# Fitting a minibinder to ribosomal protein bS6

A tyrosine sits in a loop of bS6, a protein of the small ribosomal subunit, beside a stretch of β-sheet that mixes greasy and charged side chains. That site, on bS6 from Spirochaetota, was the target for a 67-residue minibinder.

Target sequence: MRTYEFVSIFNTKEDNYAVGLKAVKELLQKHGVEISSEEDMSDRQLAYPVKKEERGHYHLFVIKAAPESLVKIDEDLKLTPSVLKYLFVKQEK

Starting binder: RARELLRRKENAKTPLEAGDLAVQLFRLAGYEILIPGNADDAEDKAVTYVQVFNAMAETIMDRIENQ

The starting binder paired its strand with the target strand carrying Tyr86, Phe88 and Lys90, while its third helix crossed the sheet and reached the loop tyrosine, Tyr48. Each variant was made from the parent, meaning the best design so far. All structures and outcomes came from computation, with no experiments behind them.

## 1. Position 55

Mutating Ala55 to Glu was predicted to diminish binding, and the parent stayed. On the third helix, alanine rested against target Arg44 and Tyr58. Glutamate kept both contacts and formed a salt bridge with that arginine, but binder Met56 lost target Val7. The longer side chain may have cost more in fit than it gained in charge pairing.

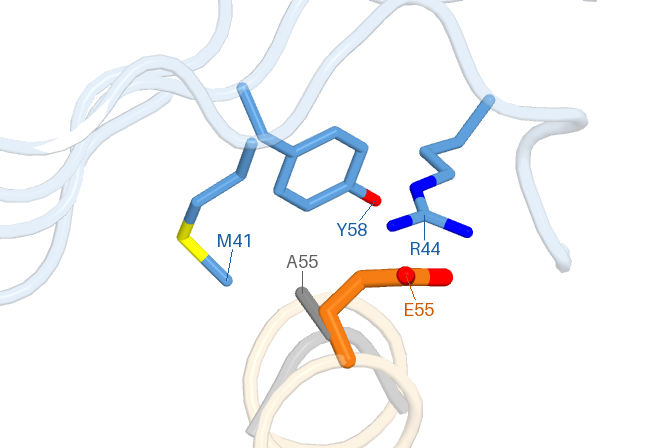
Ala55 to Glu, with the old side chain gray, the new one orange, and target Met41, Arg44 and Tyr58 blue. The close-ups each come from a single predicted structure, whose polar contacts are dashed; the text counts only contacts that most of the models share.

## 2. Positions 27, 51 and 56

With Arg27 to Lys, Gln51 to Phe and Met56 to Arg, the modelled interface improved, making this the new parent. Phe51 exchanged glutamine's hydrogen bonds for broad packing against the target, including Ile9, Leu46, Tyr48 and Tyr58. Further along the third helix, Arg56 left target Val7 to lie against Leu60 and form a salt bridge with Glu5. Position 27 made no lasting contact. Either the ring or the charge could have helped.

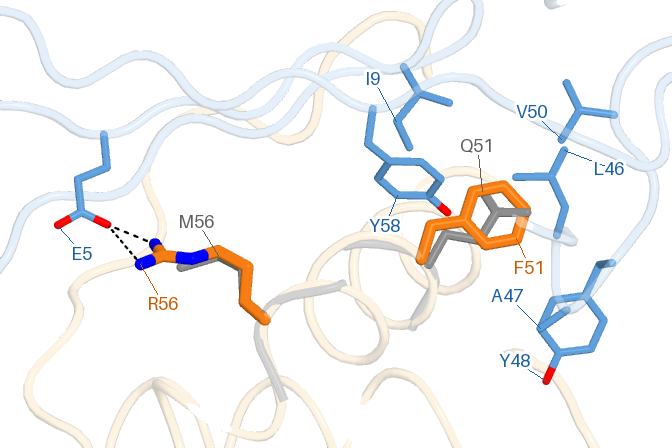
Gln51 to Phe and Met56 to Arg, with target Glu5, Ile9, Tyr48 and Tyr58.

## 3. Positions 26, 31 and 56

Combining Phe26 to Val, Tyr31 to Arg and Arg56 to Pro was far inferior by the score, and the variant was dropped. It could not be placed reliably on the target. Plausibly, removing the rings spoiled packing on target Leu87 and Val89, while proline strained the helix and removed the bridge to target Glu5.

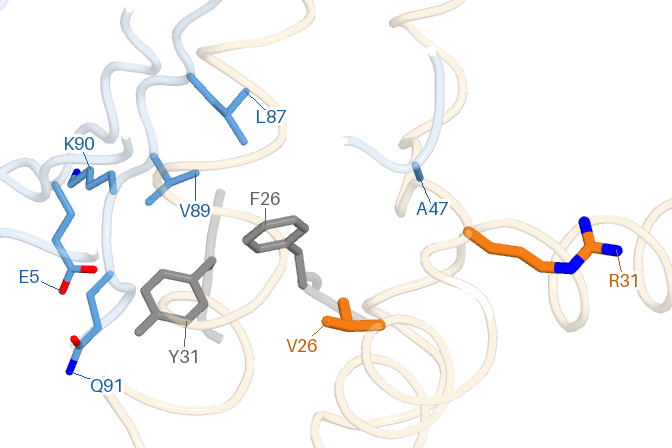
Tyr31 to Arg and Phe26 to Val, laid onto the parent's pose beside target Leu87, Val89 and Gln91.

## 4. Positions 9, 28, 50 and 63

A variant carrying Lys9 to Tyr, Leu28 to Ala, Val50 to Ile and Arg63 to Ile was predicted to bind more tightly and became the parent. Ile50 kept valine's contact with target Tyr48, offering a larger hydrophobic surface. Ile63 gave up arginine's hydrogen bond to target Gln91, but the backbone of binder Ala29 gained one, and binder Tyr31 bonded to target Glu5. Positions 9 and 28 stayed off the interface. No single mutation could take the credit.

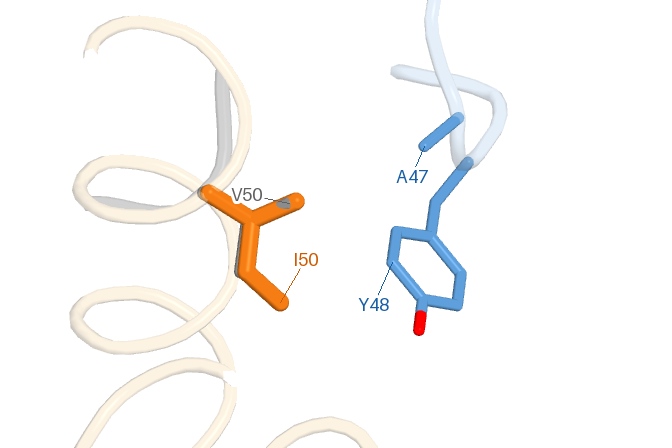
Binder Val50 to Ile, beside target Ala47 and Tyr48.

## 5. Positions 9 and 51

Tyr9 to Ala with Phe51 to Gln was predicted to diminish binding, so neither was kept. Glutamine recovered its hydrogen bonds to target Tyr48 and Tyr58 but packed only against Leu46. The lost ring may have mattered, though an indirect effect from position 9, in the first helix, could not be excluded.

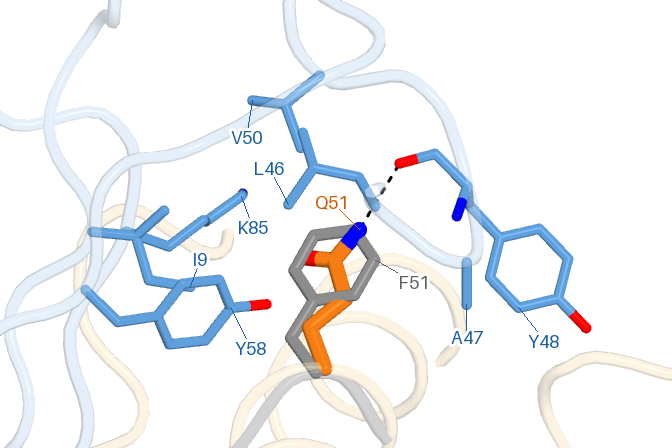
Phe51 to Gln among target Ile9, Leu46, Tyr48 and Tyr58.

## 6. Positions 42, 51, 56 and 63

After Ala42 to Pro, Phe51 to Gln, Arg56 to Met and Ile63 to Arg, the modelled interface deteriorated sharply, and the parent stood. The ring's broad packing and the salt bridge to target Glu5 disappeared, as did the hydrogen bonds from binder Ala29 and Tyr31. Arg63 only grazed target Gln91. Pro42 had no steady target contact but may have disturbed the third helix.

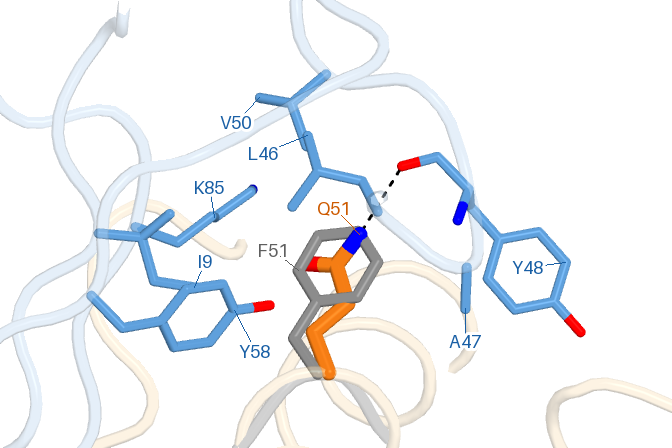
Phe51 to Gln, with target Leu46, Ala47, Tyr48 and Tyr58.

## 7. Positions 15, 32, 34 and 38

Together, Pro15 to Arg, Glu32 to Tyr, Leu34 to Phe and Asn38 to Tyr were inferior by the score and were discarded. The first two kept their main contacts. Phe34, however, lost a strand-pairing hydrogen bond with target Phe88. In the following loop, Tyr38 reached target Lys78 but gave up asparagine's bonds to the backbone of Val83 and Leu84. Bulky rings seemed a poor match for this close approach.

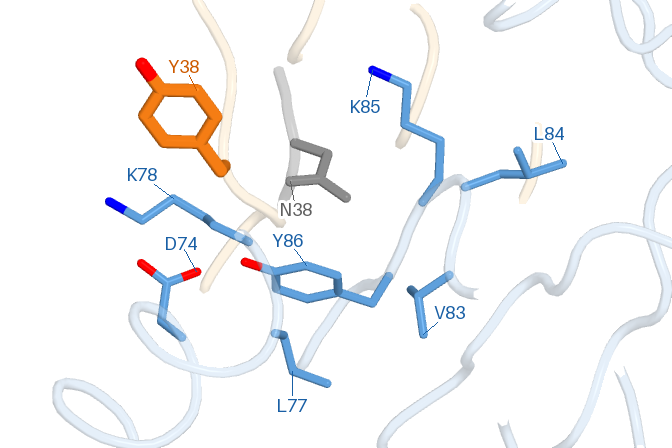
Asn38 to Tyr near target Lys78, Val83, Leu84 and Tyr86.

## 8. Positions 34, 37 and 56

The variant with Leu34 to Val, Gly37 to Ser and Arg56 to Met was predicted to bind more weakly and was set aside. Val34 preserved leucine's contacts. Ser37 added a hydrogen bond to target Tyr86, but neighboring binder Asn38 lost its own, and Met56 could not form the salt bridge with target Glu5. Those losses apparently outweighed the gains, which included a bridge from binder Glu32 to target Lys90.

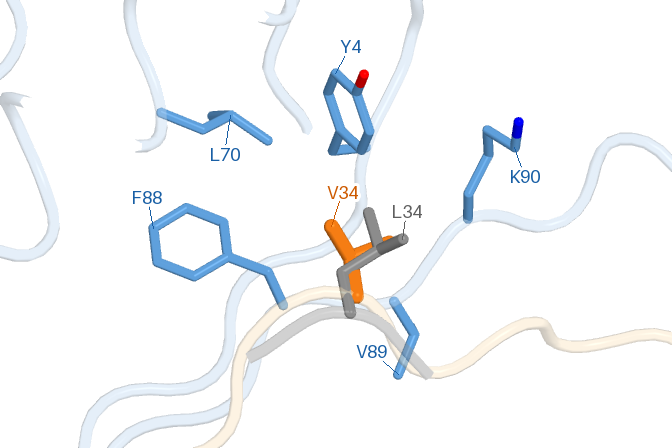
Leu34 to Val against target Tyr4, Phe88 and Val89.

## 9. Positions 18 and 41

Ala18 to Lys with Asp41 to Asn was predicted to boost binding, and both were carried forward. Lys18, on the second helix, just brushed target Tyr48, while loop position 41 remained without a steady partner. The contacts did little to explain the gain.

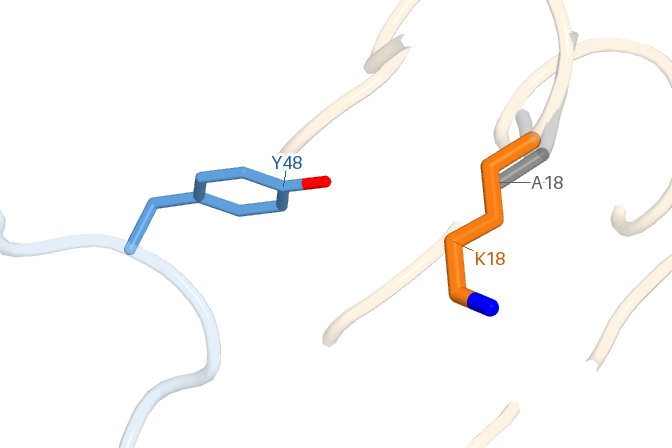
Ala18 to Lys beside target Tyr48.

## 10. Position 26

On its own, Phe26 to Val was far inferior by the score, so phenylalanine stayed. Its ring had reached from the second helix to target Leu87, whereas valine made no lasting contact. A large hydrophobic side chain seemed necessary to span that gap, and perhaps to support the binder's own fold.

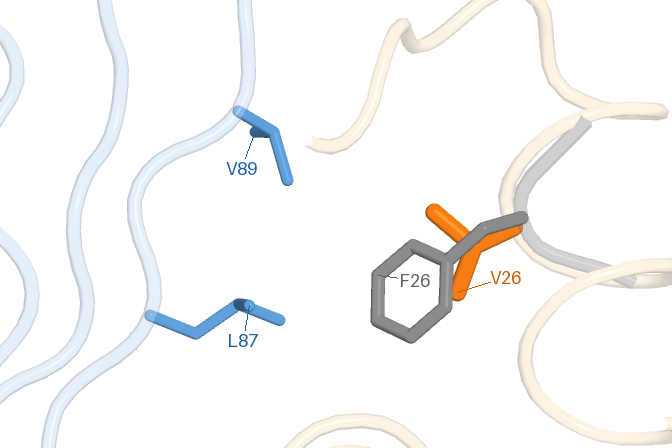
Phe26 to Val, with target Leu87 and Val89.

## 11. Position 37

Changing Gly37 to Phe made the modelled interface deteriorate, and glycine was retained. The ring found target Asp74, Tyr86 and Phe88, but the backbone hydrogen bond with Tyr86 vanished, and binder Phe26, Leu34 and Ile35 each lost some packing. Making room for a side chain probably displaced the strand.

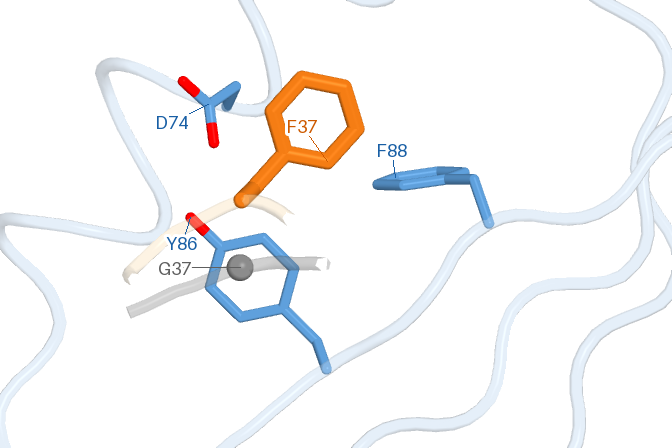
Gly37 to Phe among target Asp74, Tyr86 and Phe88.

## 12. Positions 55 and 63

With Ala55 to Lys and Ile63 to Leu, the binder was predicted to bind much more weakly, leaving the parent in place. Lys55 lost alanine's contact with target Arg44 and engaged Met41 instead, while position 63 stayed off the interface. As with glutamate, size may have been the problem, here compounded by a positive charge near the arginine.

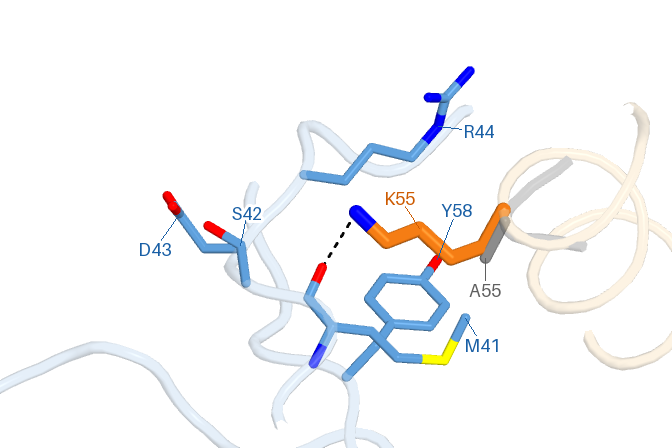
Ala55 to Lys near target Met41, Arg44 and Tyr58.

## 13. Position 1

Arg1 to Ser was superior by the score and joined the parent. Neither residue, at the binder's N-terminus, made steady contact with the target, so the contacts offered no explanation.

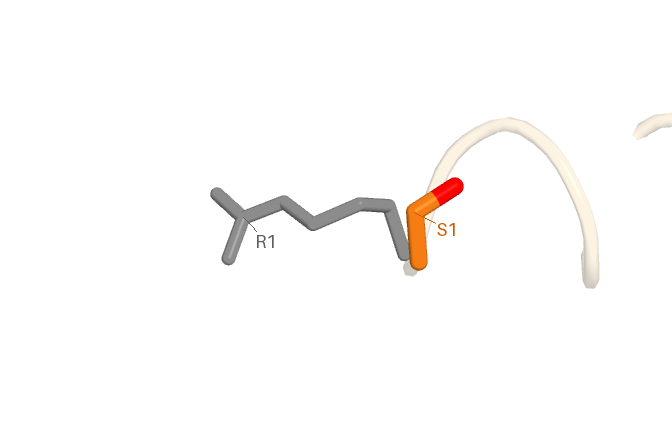
Arg1 to Ser, with no target residue close enough to draw.

## 14. Positions 41, 42 and 62

Asn41 to Ser, Ala42 to Glu and Asp62 to Glu left predicted binding about the same and were not adopted. These positions, in the third helix and the loop before it, had no steady target contact before or after, which may explain their tolerance.

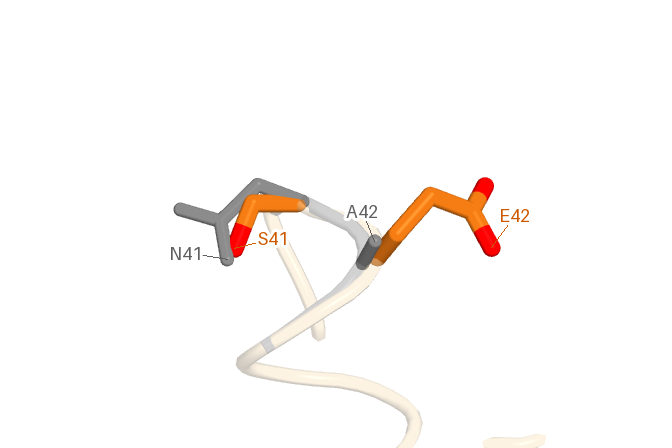
Asn41 to Ser and Ala42 to Glu, with no target residue near enough to show.

## 15. Positions 30 and 48

Pairing Gly30 to Thr with Thr48 to Ile was predicted to diminish binding greatly, and both were dropped. No reliable bound arrangement emerged. In the parent, Gly30 made a backbone hydrogen bond with target Glu92, and Thr48 skimmed target Lys85, Tyr86 and Leu87. The loop may have needed glycine's backbone freedom, or isoleucine may have crowded the sheet.

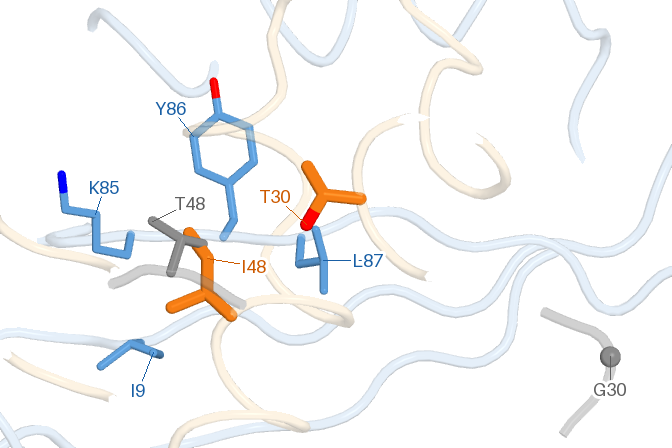
Gly30 to Thr and Thr48 to Ile, laid onto the parent's pose near target Ile9, Lys85, Tyr86 and Leu87.

## 16. Positions 51 and 54

Phe51 to Gln with Asn54 to Asp was about level by the score, and the parent remained. Glutamine again traded broad packing for hydrogen bonds, while Asp54 only brushed target Ala47. The contacts did not show why this pair cost nothing: either aspartate compensated, or the ring mattered less than its packing suggested.

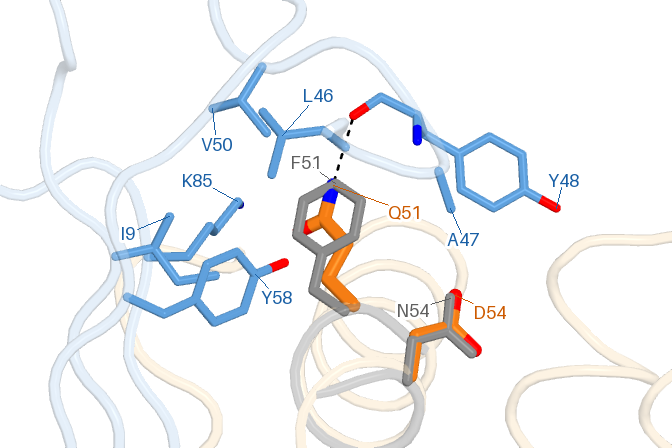
Phe51 to Gln and Asn54 to Asp beside target Leu46, Ala47, Tyr48 and Tyr58.

## What bS6 wants from a binder

The best design combined the mutations of variants 2, 4, 9 and 13. It had a confidently modelled interface and was far superior to the start by the score.

Final binder: SARELLRRYENAKTPLEKGDLAVQLFKAAGYEILIPGNADNAEDKAVTYIFVFNARAETIMDIIENQ

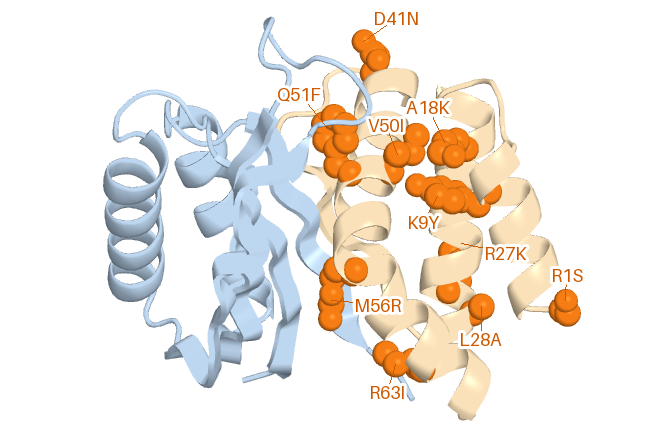
The final complex, with the target pale blue, the binder pale orange and side chains that differ from the start as orange spheres.

The predictions favored a binder strand paired closely with the target's, through the backbones of Glu32, Leu34, Ile35 and Gly37, flanked by Gly30 and the hydrogen-bonding Asn38. The clearest side-chain preferences, each tested alone, were a large hydrophobic ring at 26 against target Leu87, glycine at 37, and a small residue at 55 beside target Arg44.

Support was less direct for Arg56 and Tyr31 meeting target Glu5, and for hydrophobic Ile50 and Phe51 around target Tyr48, since these changed only in groups and Phe51 was once replaced without penalty.

The predictions argued against shrinking binder position 26, placing long charged residues at 55, or crowding the strand with rings. New contacts did not pay when they came at the expense of backbone pairing.